Designing a minibinder for a SWIM-type domain-containing protein

Our target is a SWIM-type domain-containing protein from Nitrososphaerota.

Here is the target sequence: MRYTRTQNTINVILRKGVKLHLFKPSNRRIWTIVGRNNEYWVDPENNFCSCKDYYFQTLSGKEKCYHLRIIDIAKRKKLIDSIEFSDDEYTIFLKALISDIYFSTTR

And here is the starting binder: PSEKQVKERTYELVDQMKEIVEAAGHLSQEEKELDKAQLQFLKNMVKGLTKKEALPIMEHLEGKVDEYKRNN

Structure prediction before any mutation:
Amino acid sequence: MRYTRTQNTINVILRKGVKLHLFKPSNRRIWTIVGRNNEYWVDPENNFCSCKDYYFQTLSGKEKCYHLRIIDIAKRKKLIDSIEFSDDEYTIFLKALISDIYFSTTR
Amino acid sequence: PSEKQVKERTYELVDQMKEIVEAAGHLSQEEKELDKAQLQFLKNMVKGLTKKEALPIMEHLEGKVDEYKRNN
Repeated sequence: MRYTRTQNTINVILRKGVKLHLFKPSNRRIWTIVGRNNEYWVDPENNFCSCKDYYFQTLSGKEKCYHLRIIDIAKRKKLIDSIEFSDDEYTIFLKALISDIYFSTTR
Repeated sequence: PSEKQVKERTYELVDQMKEIVEAAGHLSQEEKELDKAQLQFLKNMVKGLTKKEALPIMEHLEGKVDEYKRNN
């Protein structure tokens, strides 16, 4: 069964898939969206997403990909799954991001 | 090494990653443009790090680049 963008958005938000990792004391933020099979790295401040759909939307019309739109909706509905970390943990998350973006794509 | 040296080496490693991915020949022109944006995003994240934070990232990238060269 194929979901529409609206149905997929609702499903992600309802299962608390919009996650904010807040690092203290710097207040740096890392956003992820947990899909069915993947976790996507998103930077709403810089209008960036690590997903393949970002490729098509960026090249075809410069629109926000639906992961960026999901974050906007989750903010308005206050359905963000937020958790705090120490700044000492920040490099662990960056290493995971680098591995997911650049080295897990032996496509 | 100084913070400046660590960051400059890290940027060099990011550029080597780009070259490796492009040389592999698996990317369309559209995918190459998006990879450029993703690499610039990574450089911007590194720019904001302290030396203590950047050093492990640099070492991680060195390991990944070395691993790729060994396997390709």

Nothing here is measured: the structures are computed, and each binding change reflects how a prediction model rates that variant's interface.

We begin with L39W+M45Y+L49F, which is predicted to diminish binding sharply. Originally, binder Leu39 rests on target Tyr102, while binder Met45 and Leu49 cover the target's Tyr90, Leu94 and Leu97. Three aromatic rings may be too bulky here, but the model cannot place this variant reliably, so we cannot tell. The starting sequence remains our working design.

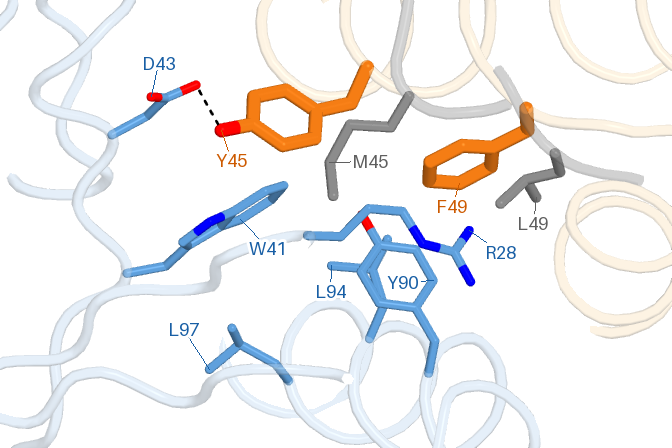
M45Y+L49F near target Tyr90, Leu94 and Leu97, with old side chains in gray, new ones in orange and target residues in blue. Dashes in these pictures mark polar contacts in a single prediction; the text follows the consensus of the predictions, so the two can differ.

Round two, F41H, is predicted to boost binding greatly. In the binder's second helix, phenylalanine lay against target Asp43, Phe48 and Leu97. Histidine keeps the first two and hydrogen-bonds to Asp43, so a polar ring probably suits that carboxylate better. The binder also shifts, bringing its Val21 and His26 onto target Thr105, with His26 hydrogen-bonding to the backbone of target Ser104. This becomes the working design.

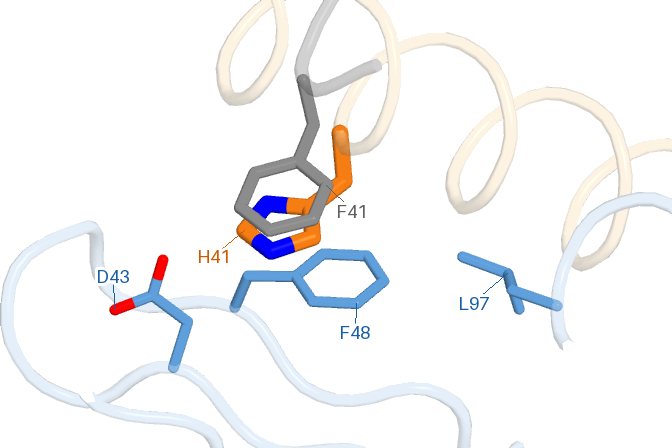
F41H beside target Asp43, Phe48 and Leu97.

Next comes V14F, and predicted binding diminishes. Val14, in the binder's first helix, has no stable partner on the target, whereas phenylalanine reaches target Ile98 and Tyr102. But the binder's loop residue His26 lets go of target Ser104 and Thr105, which may cost more than the ring gains. We keep valine.

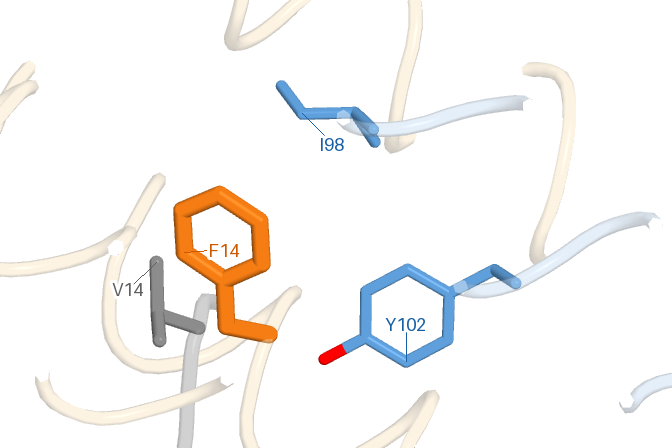
V14F with target Ile98 and Tyr102.

In round four, H41G+L49A+E67A is predicted to diminish binding severely. Glycine gives up the histidine's contacts with target Asp43 and Phe48. Binder Ala49 no longer reaches target Tyr90 and Leu94, and binder Ala67 leaves target Tyr102. With three side chains cut back at once, we cannot divide the blame, and none of the mutations is kept.

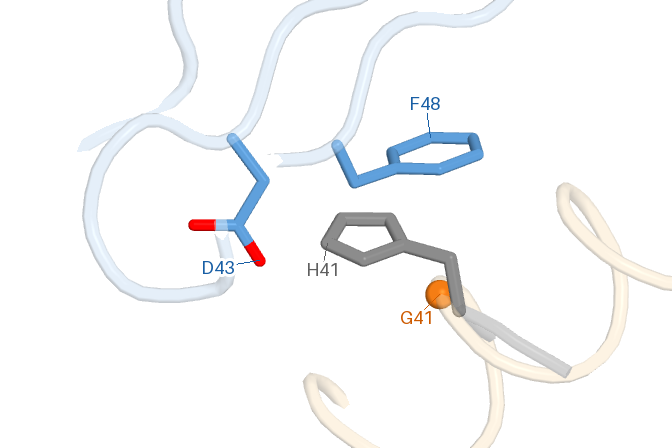
H41G next to target Asp43 and Phe48.

With P56E, predicted binding is essentially unchanged. The proline, in the binder's third helix, only grazes target Thr91 and Lys95; glutamate hydrogen-bonds to the first and forms a salt bridge with the second. Such polar pairs compete with water, which may explain why they bring no advantage. The working design stays as it is.

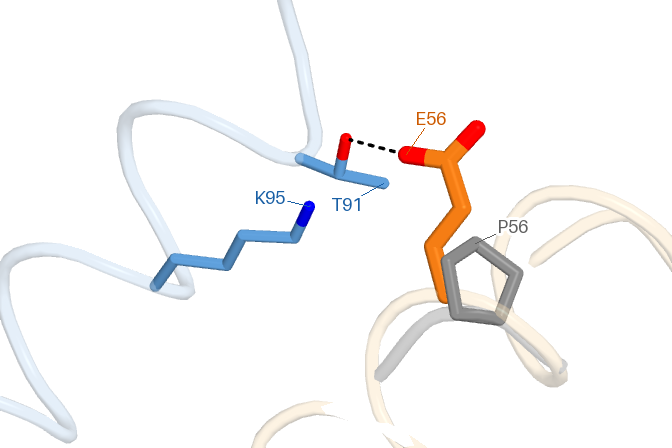
P56E alongside target Thr91 and Lys95.

Round six tries Y68S, which is predicted to diminish binding substantially. Near the end of the third helix, binder Tyr68 makes a backbone hydrogen bond with target Tyr102, a residue that serine scarcely reaches. Binder His26 and Leu42 lose contacts too, so the large ring may help seat the whole binder. Tyrosine stays.

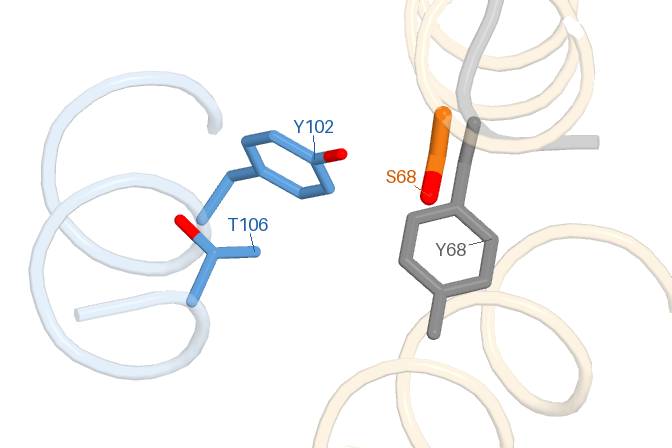
Y68S near target Tyr102 and Thr106.

For L27I+E30F+L49Q, the prediction is greatly diminished binding. Beforehand, binder Leu27 skims target Ser104 and Thr105, binder Glu30 lies on target Phe56, and binder Leu49 covers target Tyr90 and Leu94. Polar glutamine might suit that last, greasy patch poorly, but there is no dependable structure of the variant to separate the three effects. We set it aside.

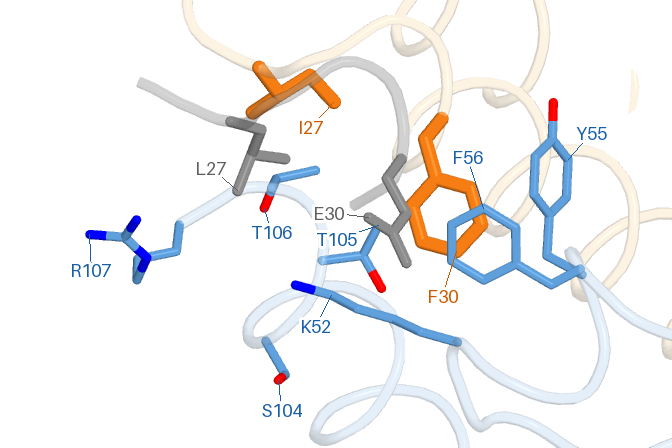
L27I+E30F with target residues including Phe56, Ser104 and Thr105.

Round eight is V21T, and it is predicted to diminish binding. Threonine is about the size of valine but replaces a methyl group with a hydroxyl. This first-helix position loses its contact with target Thr105, and binder His26 comes away from target Ser104, Thr105 and Arg107. A nonpolar side chain seems to support that corner, so we retain valine.

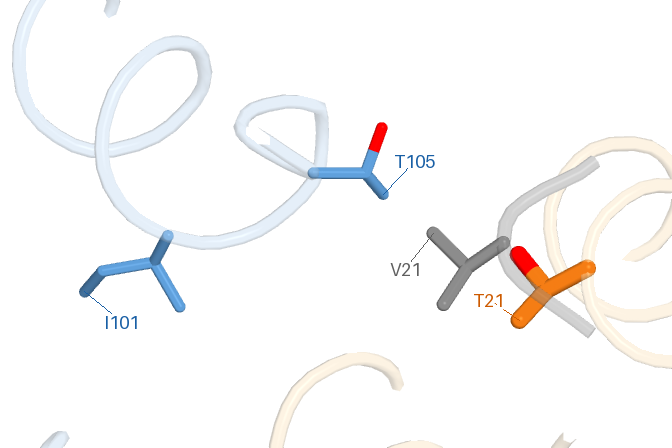
V21T beside target Ile101 and Thr105.

Now take L39F, where the model expects binding to diminish. Both side chains reach from the second helix to target Ile101, so the local contact explains little. Binder His26 again loses its partners, suggesting that the larger ring disturbs the fit farther away. Leucine remains.

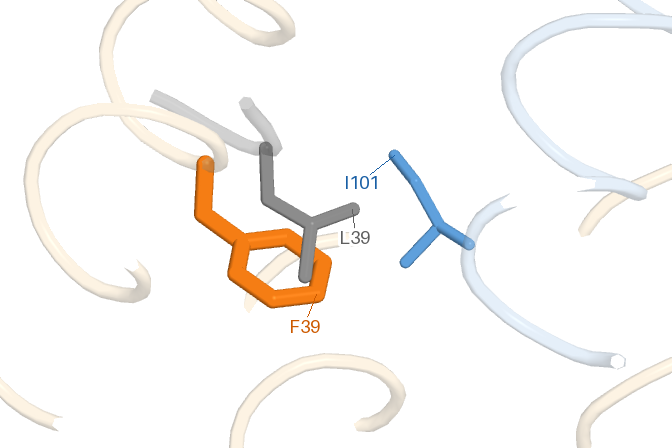
L39F and target Ile101.

Round ten, E30G, is predicted to diminish binding steeply. Glutamate leans on target Phe56, while glycine merely brushes target Tyr55. The lost packing may matter, and so may glycine's flexibility, which could loosen the binder's second helix. We keep glutamate.

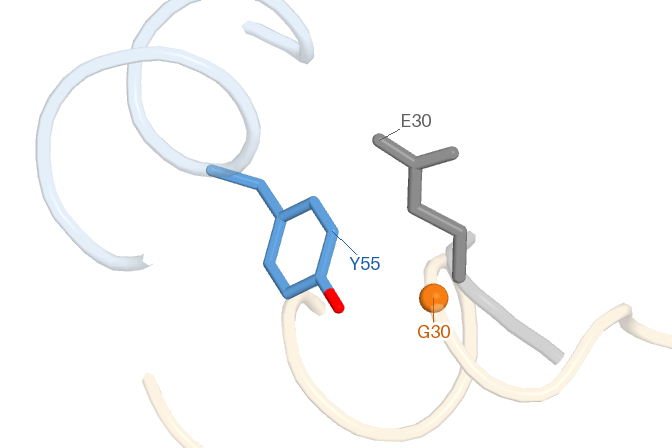
E30G near target Tyr55, with the old binder laid onto the new pose.

When we come to M17V, predicted binding diminishes dramatically. Methionine extends from the first helix to target Tyr102; the shorter, branched valine meets target Phe103 instead. The binder shifts, its Gln38 gaining hydrogen bonds while its Val21 and His26 leave target Thr105. Methionine's reach appears to help set the orientation, and it stays.

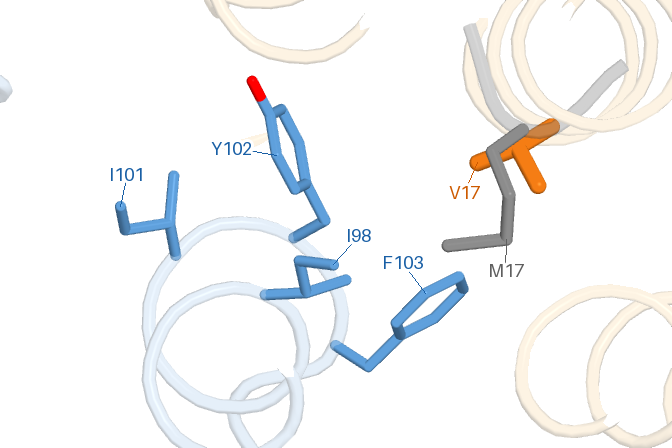
M17V among target Ile98, Ile101, Tyr102 and Phe103.

Round twelve combines L34V+P56E+K64H and is predicted to boost binding. In the second helix, binder Val34 keeps leucine's contact with target Lys52 but drops target Cys51. In the third, binder Glu56 hydrogen-bonds to target Thr91. Binder His64 retains lysine's contacts with target Ser99 and Tyr102, adds a hydrogen bond to the former and a backbone one to the latter, and reaches target Phe103. Histidine is a tempting explanation, since P56E alone changed little, but no variant isolates it. All three mutations enter the working design.

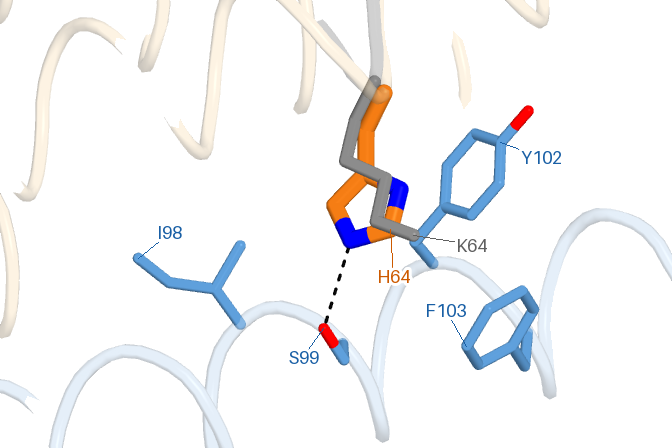
K64H with target Ile98, Ser99, Tyr102 and Phe103.

On that background, H26V+L39V+E56L is predicted to diminish binding. Binder Val26 loses histidine's hold on target Ser104 and Thr105, binder Val39 hardly reaches target Ile101, and binder Leu56 cannot form the side-chain hydrogen bond to target Thr91. The binder also moves, breaking the bond from its His41 to target Asp43. Any of these could contribute, and we carry none of the mutations forward.

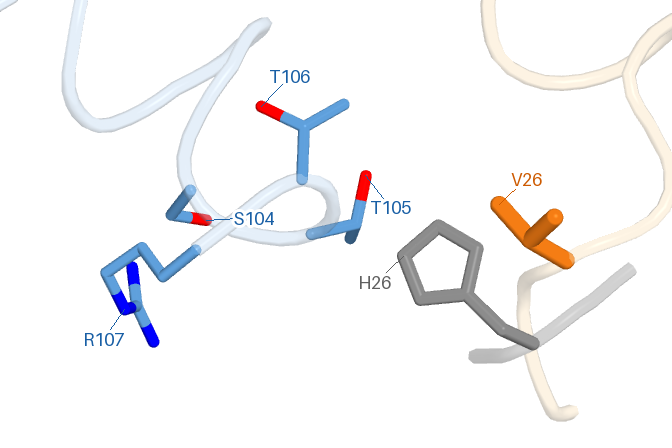
H26V near target Ser104, Thr105, Thr106 and Arg107.

Round fourteen, H26N, leaves predicted binding about level. Like histidine, asparagine hydrogen-bonds to the backbone of target Ser104 and sits against target Thr105, and it touches target Arg107 as well. A compact hydrogen-bonding side chain seems sufficient in this loop, with or without a ring. The working design keeps histidine.

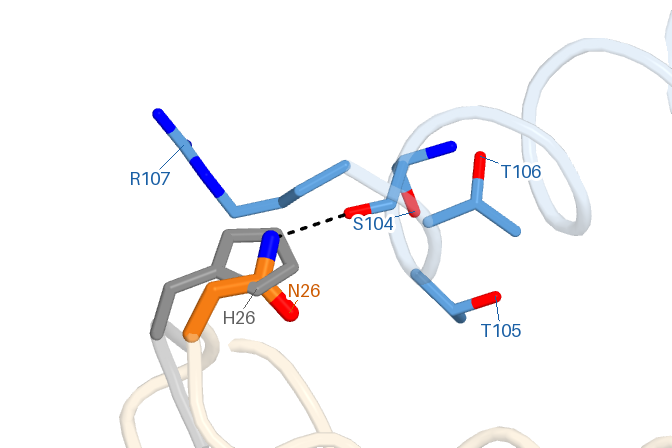
H26N beside the target stretch from Ser104 to Arg107.

At the same position, H26R is predicted to diminish binding. Arginine loses both of histidine's partners and only grazes target Arg107. It can donate hydrogen bonds, but it is probably too long for this one, and the like charge nearby may not help. We stay with histidine.

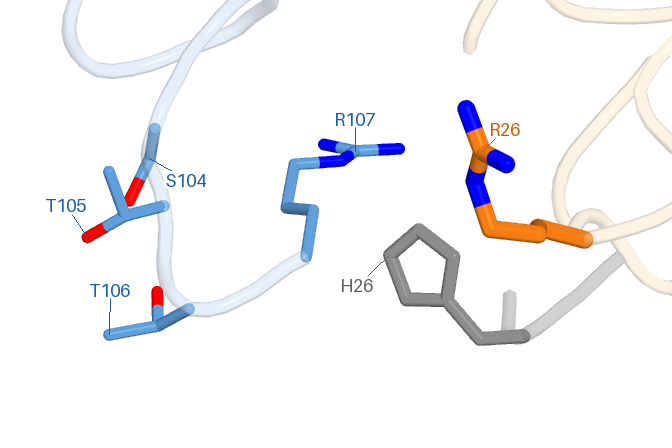
H26R with target Ser104 through Arg107.

Round sixteen brings H26K+V34M+E56W, and binding is predicted to diminish a great deal. Binder Met34 spreads from target Lys52 onto target Cys51 and Tyr55. However, binder Lys26 finds no lasting partner, and binder Trp56 touches target Thr91 without glutamate's hydrogen bond. The lysine echoes what we saw with arginine, though we cannot blame it alone. The working design is unchanged.

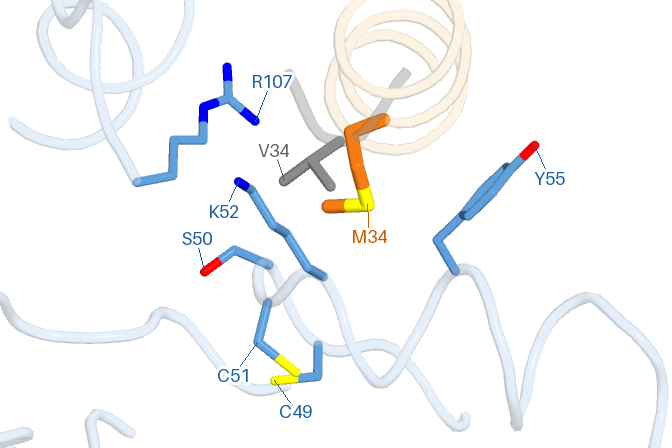
V34M among target residues including Cys51, Lys52 and Tyr55.

In round seventeen, E56S makes little difference to predicted binding. Serine trades glutamate's hydrogen bond to target Thr91 for one to target Lys95, suggesting that this position needs neither a charge nor that particular bond. Glutamate stays.

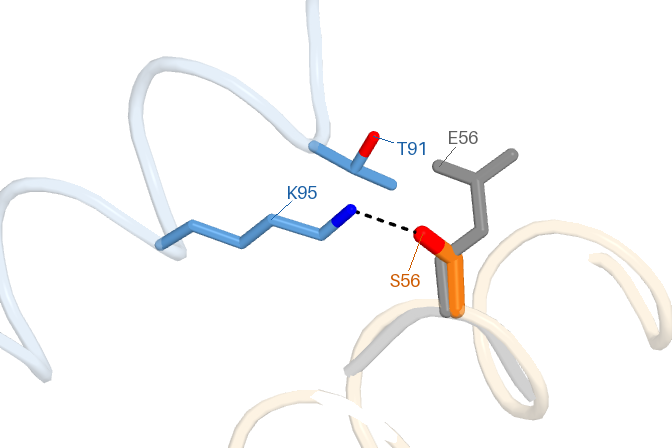
E56S next to target Thr91 and Lys95.

The best design overall therefore carries L34V+F41H+P56E+K64H. Its interface is modelled with confidence, and together these mutations are predicted to boost binding greatly over the start.

Here is its sequence: PSEKQVKERTYELVDQMKEIVEAAGHLSQEEKEVDKAQLQHLKNMVKGLTKKEALEIMEHLEGHVDEYKRNN

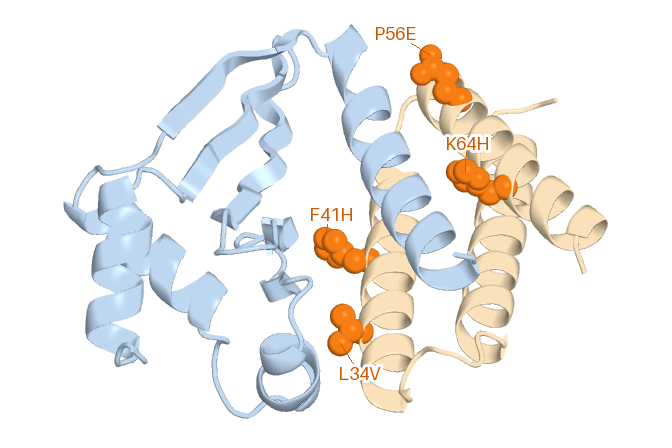
The whole final complex, with the target in pale blue, the binder in pale orange and the side chains that differ from the start as orange spheres.

So what does this target want from a binder? The predictions favor nonpolar side chains along the target's helical surface from Tyr90 to Tyr102, supplied by binder Met17, Leu39, Leu42, Leu49, Ile57 and Leu61, with binder Tyr68 also on target Tyr102. Around them, they favor well-placed polar groups: histidine at binder position 41 facing target Asp43, and histidine or asparagine at binder position 26 for the backbone of target Ser104. Binder Glu30 on target Phe56 is worth keeping, while binder Val34 and His64 are supported only as part of a combination. Binder position 56 is more forgiving, with proline and serine each faring about as well as glutamate.

The predictions argue against cutting back binder Met17, Glu30 or Tyr68, against phenylalanine at binder positions 14 and 39, against making binder Val21 polar, and against a long, positive side chain in place of binder His26. They also encourage us to look beyond the mutated residue, because many variants with diminished predicted binding lose the binder loop's hold on target Ser104 and Thr105, even when the mutation lies elsewhere.